User: The target is ComE operon protein 2, from Lactobacillaceae.

Target sequence: MKDERIGWPAYFMMQAAMLASRSTCTRLHVGAVVVKDGRIIASGYNGSVTGTPHCTEVGDLLVDGHCIRAVHAEQNALMQLAKMGIAAEGAEIYVTDFPCVHCTKFLLQAGIKKINYLRNYNNDKFAMSLIEAKNVALQQVPLTQADVQLVDFEKYVMEEN

Starting minibinder sequence: GEYDAEEIREVIRELAELIEEAESLNKSEKARQATVLANLEKAIEADSDNAFSYSFNLREMIRESEEEEIRELARIVLDYLREEHAEIYELVR

Structure prediction before any mutation:
Amino acid sequence: MKDERIGWPAYFMMQAAMLASRSTCTRLHVGAVVVKDGRIIASGYNGSVTGTPHCTEVGDLLVDGHCIRAVHAEQNALMQLAKMGIAAEGAEIYVTDFPCVHCTKFLLQAGIKKINYLRNYNNDKFAMSLIEAKNVALQQVPLTQADVQLVDFEKYVMEEN
Amino acid sequence: GEYDAEEIREVIRELAELIEEAESLNKSEKARQATVLANLEKAIEADSDNAFSYSFNLREMIRESEEEEIRELARIVLDYLREEHAEIYELVR
Repeated sequence: MKDERIGWPAYFMMQAAMLASRSTCTRLHVGAVVVKDGRIIASGYNGSVTGTPHCTEVGDLLVDGHCIRAVHAEQNALMQLAKMGIAAEGAEIYVTDFPCVHCTKFLLQAGIKKINYLRNYNNDKFAMSLIEAKNVALQQVPLTQADVQLVDFEKYVMEEN
Repeated sequence: GEYDAEEIREVIRELAELIEEAESLNKSEKARQATVLANLEKAIEADSDNAFSYSFNLREMIRESEEEEIRELARIVLDYLREEHAEIYELVR
């Protein structure tokens, strides 16, 4: 059988999923990549502000059921662009979970033109209203067994000596 | 509206069958779209607000599909979602 290449949407979503494995949140592991002109220009996962304790070390800090200790993956990705002086205008984001209303507002104000998400996560009605009003593209990009098989991570796993 | 939740879920199932048979899509694309439609059906069954987010996938499907029957069924589902979640359009007007 001829091998089929993994498609770009699945490729970038897998990159986001790999980043989620670095998350230090006890509640939800989220990863994000910002893509422009076929290149990842920023990435992030949710975690505490750099140099402060992680939720896994000191516990969650919840206000109305939301952790305020962790910076969201989307926010960290946007702040990476801010630190590097790279514009998000016209870019798209791949994020493992539907962005909360606050992250949605930041993404829209940063000029993101397409939001690709994998998992639903209390998809906020106001966030959807803003996305609709701003004529920003939104789509669920699930990862499938076919996508996993195309990457074939097992062939890169080295046997223990 | 014109369809109730069970009727629209039947339309979604028919749309999924058309996607499976579409020669214009490769296996990975068929699997992805089938997964999206299955998730949408579950969201409708659960009366979840998440269902509206799939309207964006349906618009892409309508724009890109070369098959009239796929576009027609996707439009029916899209119109259902817009009617069931009409308040979304009012939040920014």

Expert: All structures and binding effects here are computed estimates that only experiments could confirm.

User: The first round makes I88R in the binder. I88, in helix 4, lies against target K125, M128 and S129, with a backbone hydrogen bond to S129. Is this variant predicted to bind better?

Expert: No, predicted worse. R88 finds no stable contact, and binder E87 loses its salt bridge to target K125. A positive charge probably fits poorly beside that lysine and a greasy methionine. The starting design remains the parent, the best so far.

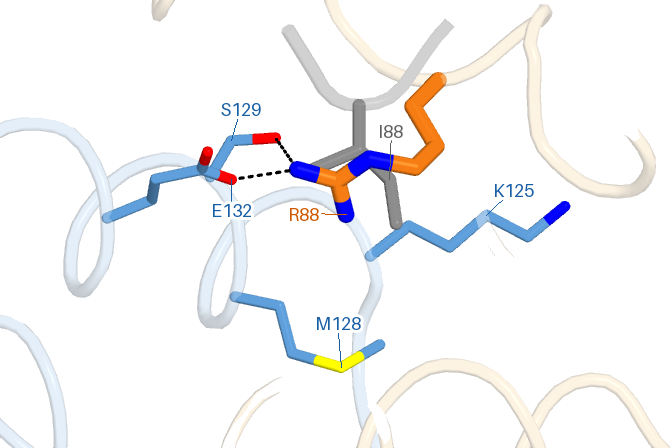
I88R near target K125, M128, S129 and E132, with the old side chain gray, the new one orange and target residues blue. In every panel, a dashed line is a polar contact in that particular model; the text goes by what most predictions agree on, which may be fewer bonds.

User: F52, in helix 3, rests against target M128. Predict the consequence of F52Q.

Expert: Probably far weaker engagement, so it is dropped. The variant cannot be placed reliably on the target. Polar glutamine is presumably a poor substitute for an aromatic ring against methionine.

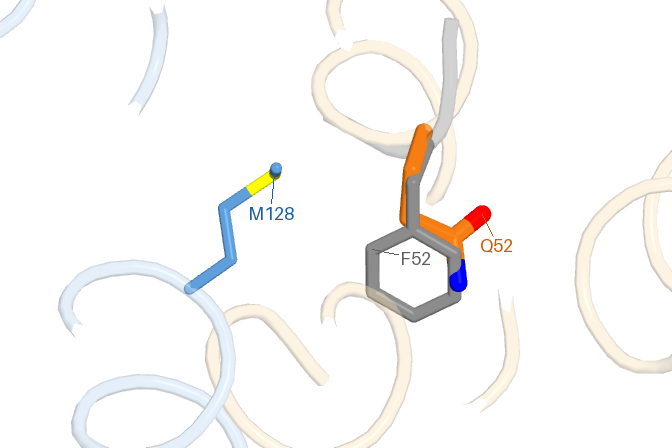
F52Q overlaid on the parent's pose, beside target M128.

User: Back at I88, which touches target K125, M128 and S129, is I88L likely to reinforce the interaction?

Expert: No, it likely undermines it, and isoleucine stays. Leucine keeps the K125 contact and the backbone bond to S129 but no longer reaches M128. Both residues are hydrophobic, so shape seems to matter too.

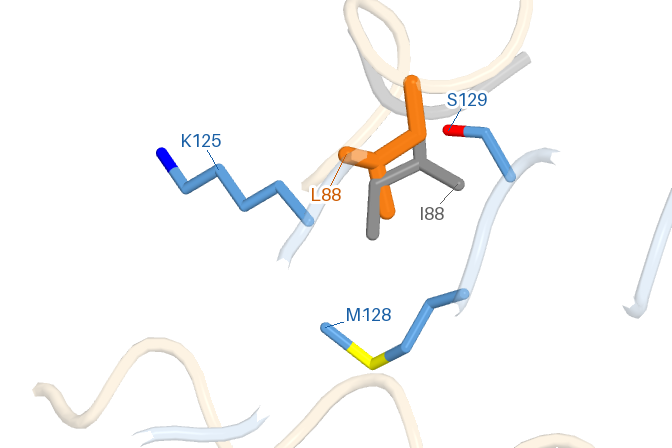
I88L with target K125, M128 and S129.

User: S28, in helix 2, hydrogen-bonds to target D147. Does S28H make the binder less sticky?

Expert: No, it is predicted to be stickier, and becomes the parent. Histidine trades that bond for contact with target L150, while binder K27 gains a salt bridge to target E4. The larger ring may extend this edge of the interface.

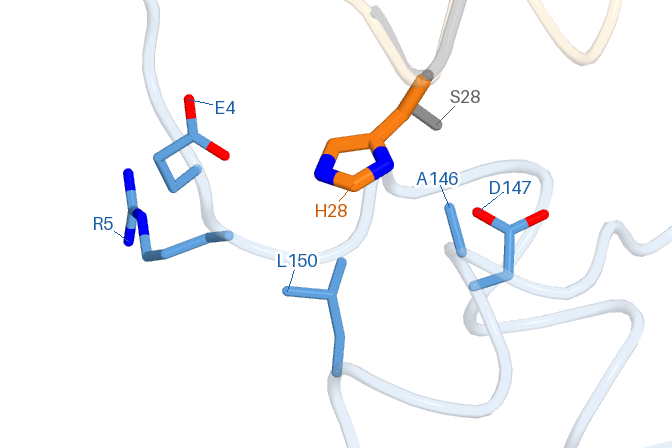
S28H among target E4, R5, D147 and L150.

User: N50, in helix 3, touches target N120 and N123 and hydrogen-bonds to the N123 backbone. Is N50I predicted to be the better binder?

Expert: No, predicted worse, so it is set aside. Isoleucine contacts target N120, N122 and N123, but its side chain cannot hydrogen-bond. Binder S53 and Y54 also lose their bonds to N123 and N120, suggesting a disturbed polar network.

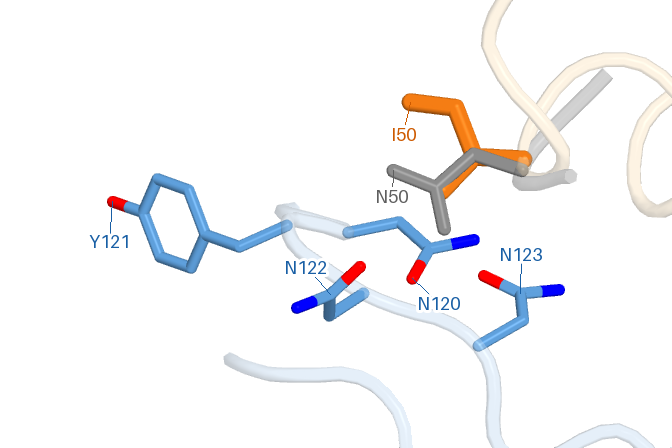
N50I beside target N120, N122 and N123.

User: R59, in helix 3, forms a salt bridge with target E132. What does R59F do to engagement?

Expert: It probably weakens it greatly, and R59 is retained. No dependable binding arrangement emerges. Phenylalanine offers neither charge nor hydrogen bonds, which may leave it mismatched with this polar spot.

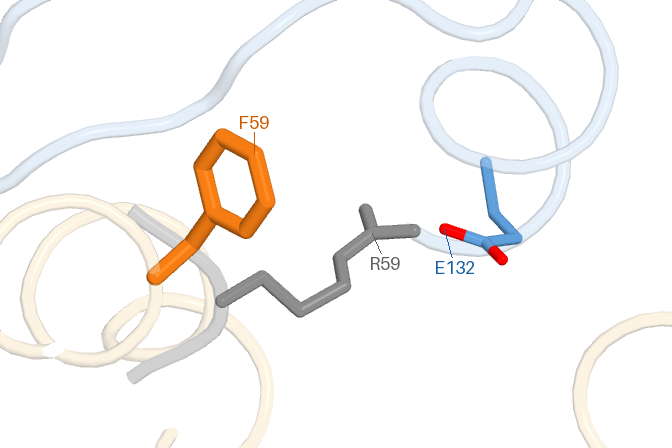
R59F near target E132.

User: Y89, in helix 4, leans on target E132. Is Y89N likely to reinforce binding?

Expert: No, binding is likely left about as is, and the parent is unchanged. Asparagine only grazes E132, while binder H28 shifts from target L150 to a hydrogen bond with the R5 backbone. The tyrosine ring apparently contributes little.

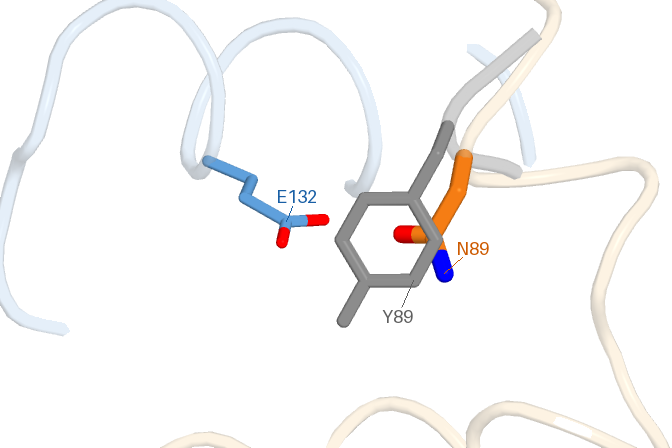
Y89N next to target E132.

User: S53, in helix 3, hydrogen-bonds to target N123. Is the binder less sticky with S53F?

Expert: Yes, far less sticky by prediction, so serine stays. The modelled complex has no trustworthy arrangement. A bulky ring probably cannot fit where serine sits close to the target.

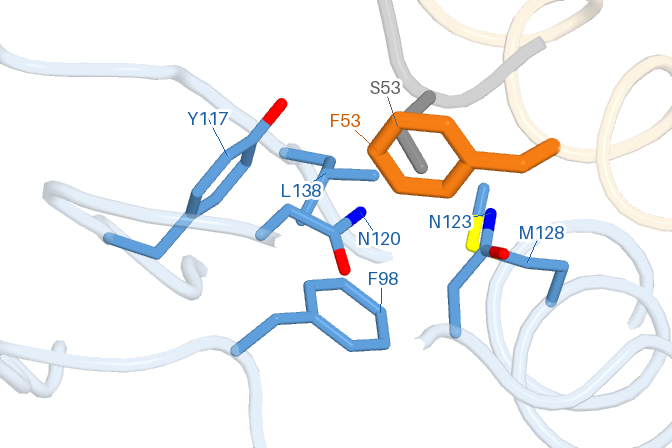
S53F amid target F98, Y117, N123 and M128.

User: Y89 still rests against target E132. Is Y89R predicted to bind better?

Expert: Yes, predicted better, and it is the new parent. Arginine keeps the contact and adds a salt bridge to E132, the likely benefit, since neutral asparagine gains nothing here. Binder N57 and V92 add hydrogen bonds to target Q139 and S129, although binder R59 and E87 lose their salt bridges.

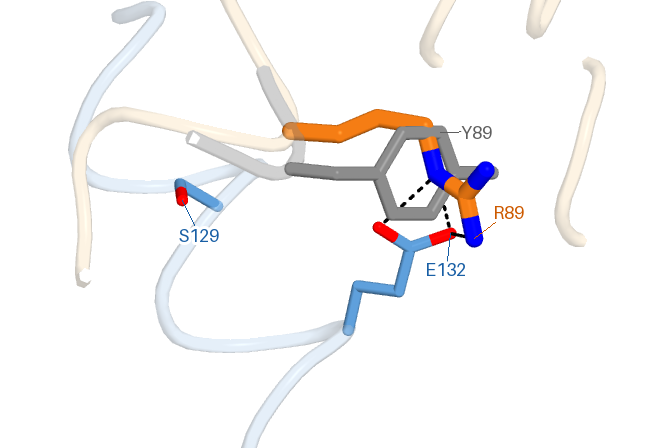
Y89R with target S129 and E132.

User: In this parent, N50 still touches target N120 and N123 and bonds to the N123 backbone. Predict the effect of N50I now.

Expert: Probably weaker engagement again, so it is not kept. Isoleucine touches both asparagines but gives up the backbone bond, a plausible cost. Binder V36 and N57 also lose packing against target Q140 and Q139.

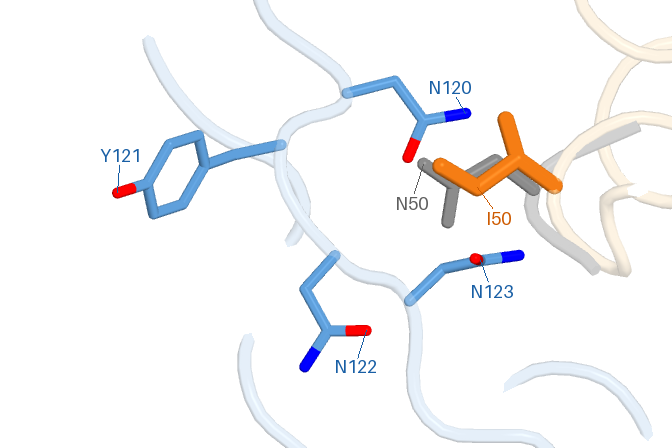
N50I alongside target N120 and N123.

User: Next is D49Y+N50I. D49, in helix 3, touches target K125 and forms a salt bridge with it, and N50 has those same asparagine contacts. Is the interaction likely to be reinforced?

Expert: Yes, likely reinforced, and both mutations are carried forward. Y49 lies against target K125 and M128 and hydrogen-bonds to the N122 backbone, while I50 touches N120 and N123. Binder F56 also reaches M128. Since N50I alone fares worse on the same parent, tyrosine probably drives the gain, its ring and hydroxyl outweighing the lost salt bridge. D49Y is not tested alone, so whether I50 helps beside it is unknown.

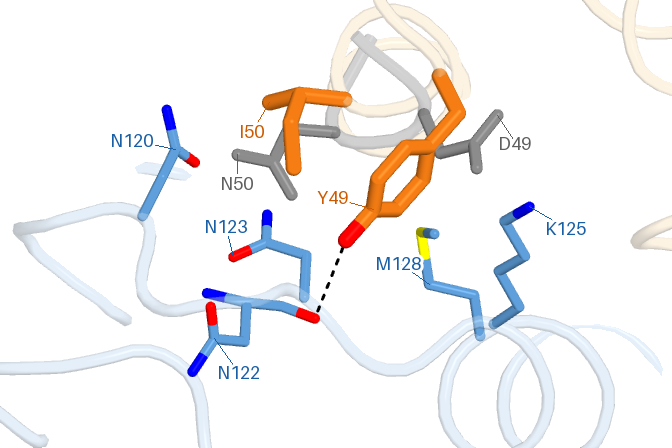
D49Y+N50I with target N120, N122, N123, K125 and M128.

User: L91, in helix 4, sits against target K125 and F126. Does L91S reduce stickiness?

Expert: Yes, a large reduction is predicted, and leucine stays. Serine hydrogen-bonds to target S129 but abandons both original contacts. That bond seems a poor exchange for hydrophobic cover over F126 and the carbon chain of K125.

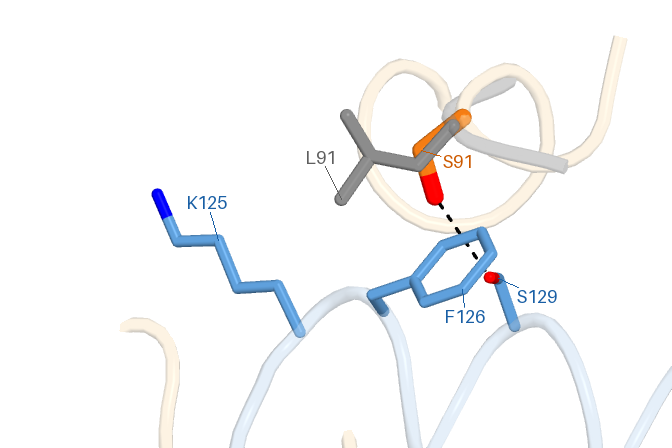
L91S near target K125, F126 and S129.

User: In helix 3, Y54 hydrogen-bonds to target N120 and touches Q140, while N57 touches Q139 and bonds to the Q140 backbone. Is Y54A+N57T predicted to be an improvement?

Expert: No, predicted far worse, and it is discarded. Its position on the target is uncertain. Alanine removes the ring and hydroxyl, and threonine may be too short for the backbone bond, but their effects cannot be separated.

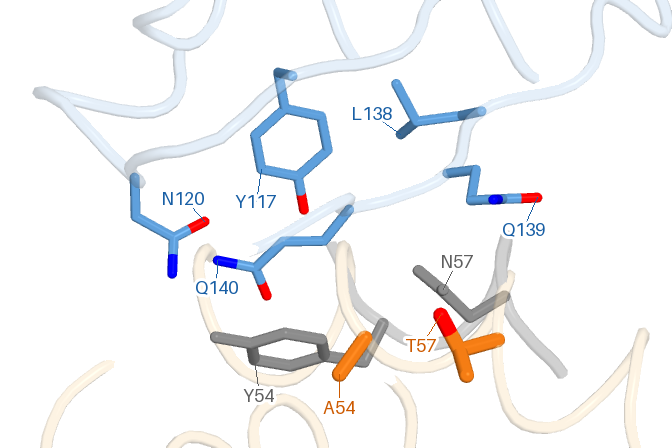
Y54A+N57T with target N120, Q139 and Q140.

User: R32, in helix 2, lies along target V141 and P142. R89 has its salt bridge to target E132 and a backbone bond to S129. What follows from R32H+R89H?

Expert: Probably much weaker engagement, so both arginines remain. H32 touches target A10, P142 and D147 and hydrogen-bonds to D147, but H89 hardly reaches S129 or E132. Losing the charge at 89 may hurt, though binder R59 regains its bridge to E132 and R32H could share the blame.

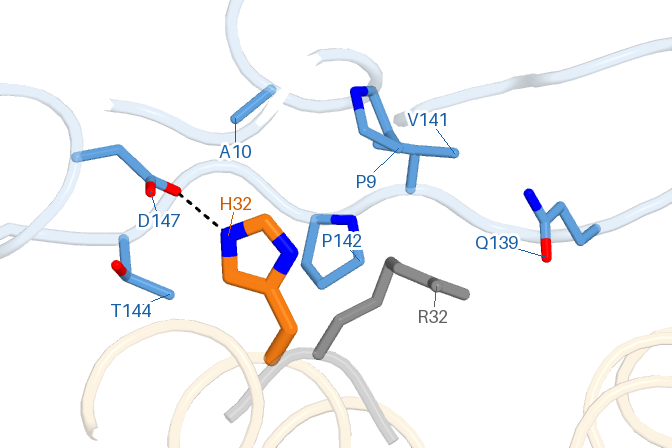
R32H near target A10, V141, P142 and D147.

User: T35, in helix 2, touches target P142, and F56, in helix 3, contacts target M128, I131, E132 and L138. Is T35A+F56K likely to strengthen the interaction?

Expert: No, it likely undermines it severely, and neither is kept. No convincing complex is predicted. Lysine brings charge to a largely hydrophobic patch, and alanine offers less surface to the proline; either could be responsible.

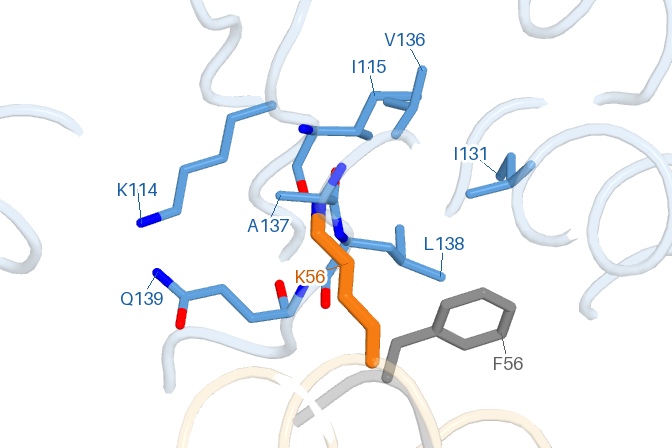
F56K overlaid on the parent's pose, near target K114, I131 and L138.

User: S53 bonds to target N123, and E60, also in helix 3, only brushes target A137. Does S53V+E60R make the binder less sticky?

Expert: Yes, predicted less sticky, so the parent stands. Valine swaps the hydrogen bond for contacts with target F98, Y117 and M128. R60 bonds to target Q139 but comes near the positive K114. The lost serine bond, charge repulsion or both could explain the decline.

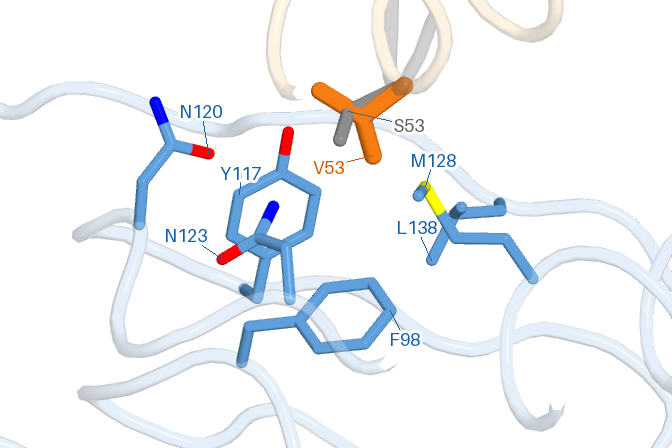
S53V among target F98, Y117, N123 and M128.

User: I88 touches target K125 and M128, and R89 bridges to E132; both make backbone bonds to target S129. Is I88V+R89S predicted to bind better?

Expert: No, predicted far worse, and it is not adopted. Valine preserves the contacts at 88, while serine makes only a hydrogen bond to E132. Binder R82 loses its salt bridge to E132 as well. Weaker charge pairing is a plausible cause, but neither mutation is tested alone.

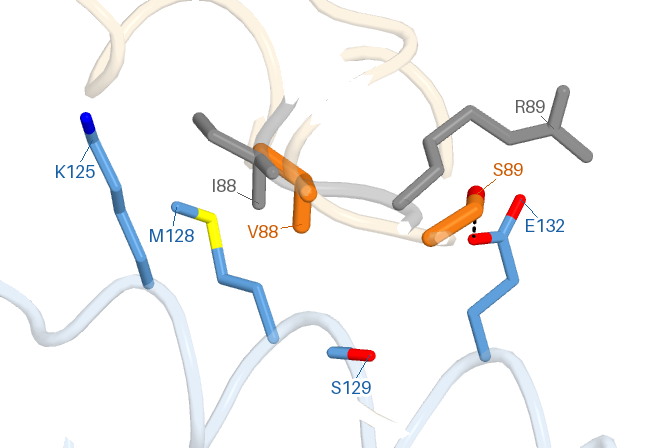
I88V+R89S with target K125, M128, S129 and E132.

User: Which design comes out best overall?

Expert: The one carrying S28H+D49Y+N50I+Y89R. It is predicted to bind far better than the starting design, with a confidently modelled interface.

Final sequence: GEYDAEEIREVIRELAELIEEAESLNKHEKARQATVLANLEKAIEADSYIAFSYSFNLREMIRESEEEEIRELARIVLDYLREEHAEIRELVR

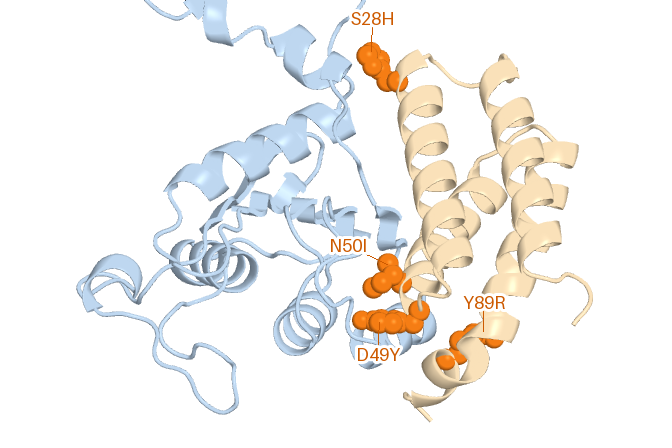
The final complex, with the target pale blue, the binder pale orange and side chains that differ from the start as orange spheres.

User: What does this target want from a binder?

Expert: The predictions favor aromatic and hydrophobic side chains along the target helix that runs from K125 to A133. Binder Y49, F52, F56 and I88 gather around target M128, and binder L91 covers target K125 and F126. Target E132 appears to suit a positive partner, supplied by binder R89 and R82.

Nearby, the predictions favor hydrogen bonding: a small S53 to target N123, Y54 to N120, N57 to the Q140 backbone and R59 to the V136 backbone. In binder helix 2, R32, T35 and V36 rest on target P142, and histidine is preferred over serine at 28. Support for keeping binder R32, T35, Y54, F56 and N57 comes only from paired mutations.

The predictions argue against glutamine at binder position 52, serine at 91, arginine or leucine at 88, phenylalanine at 53 or 59, and isoleucine at 50 without Y49 beside it.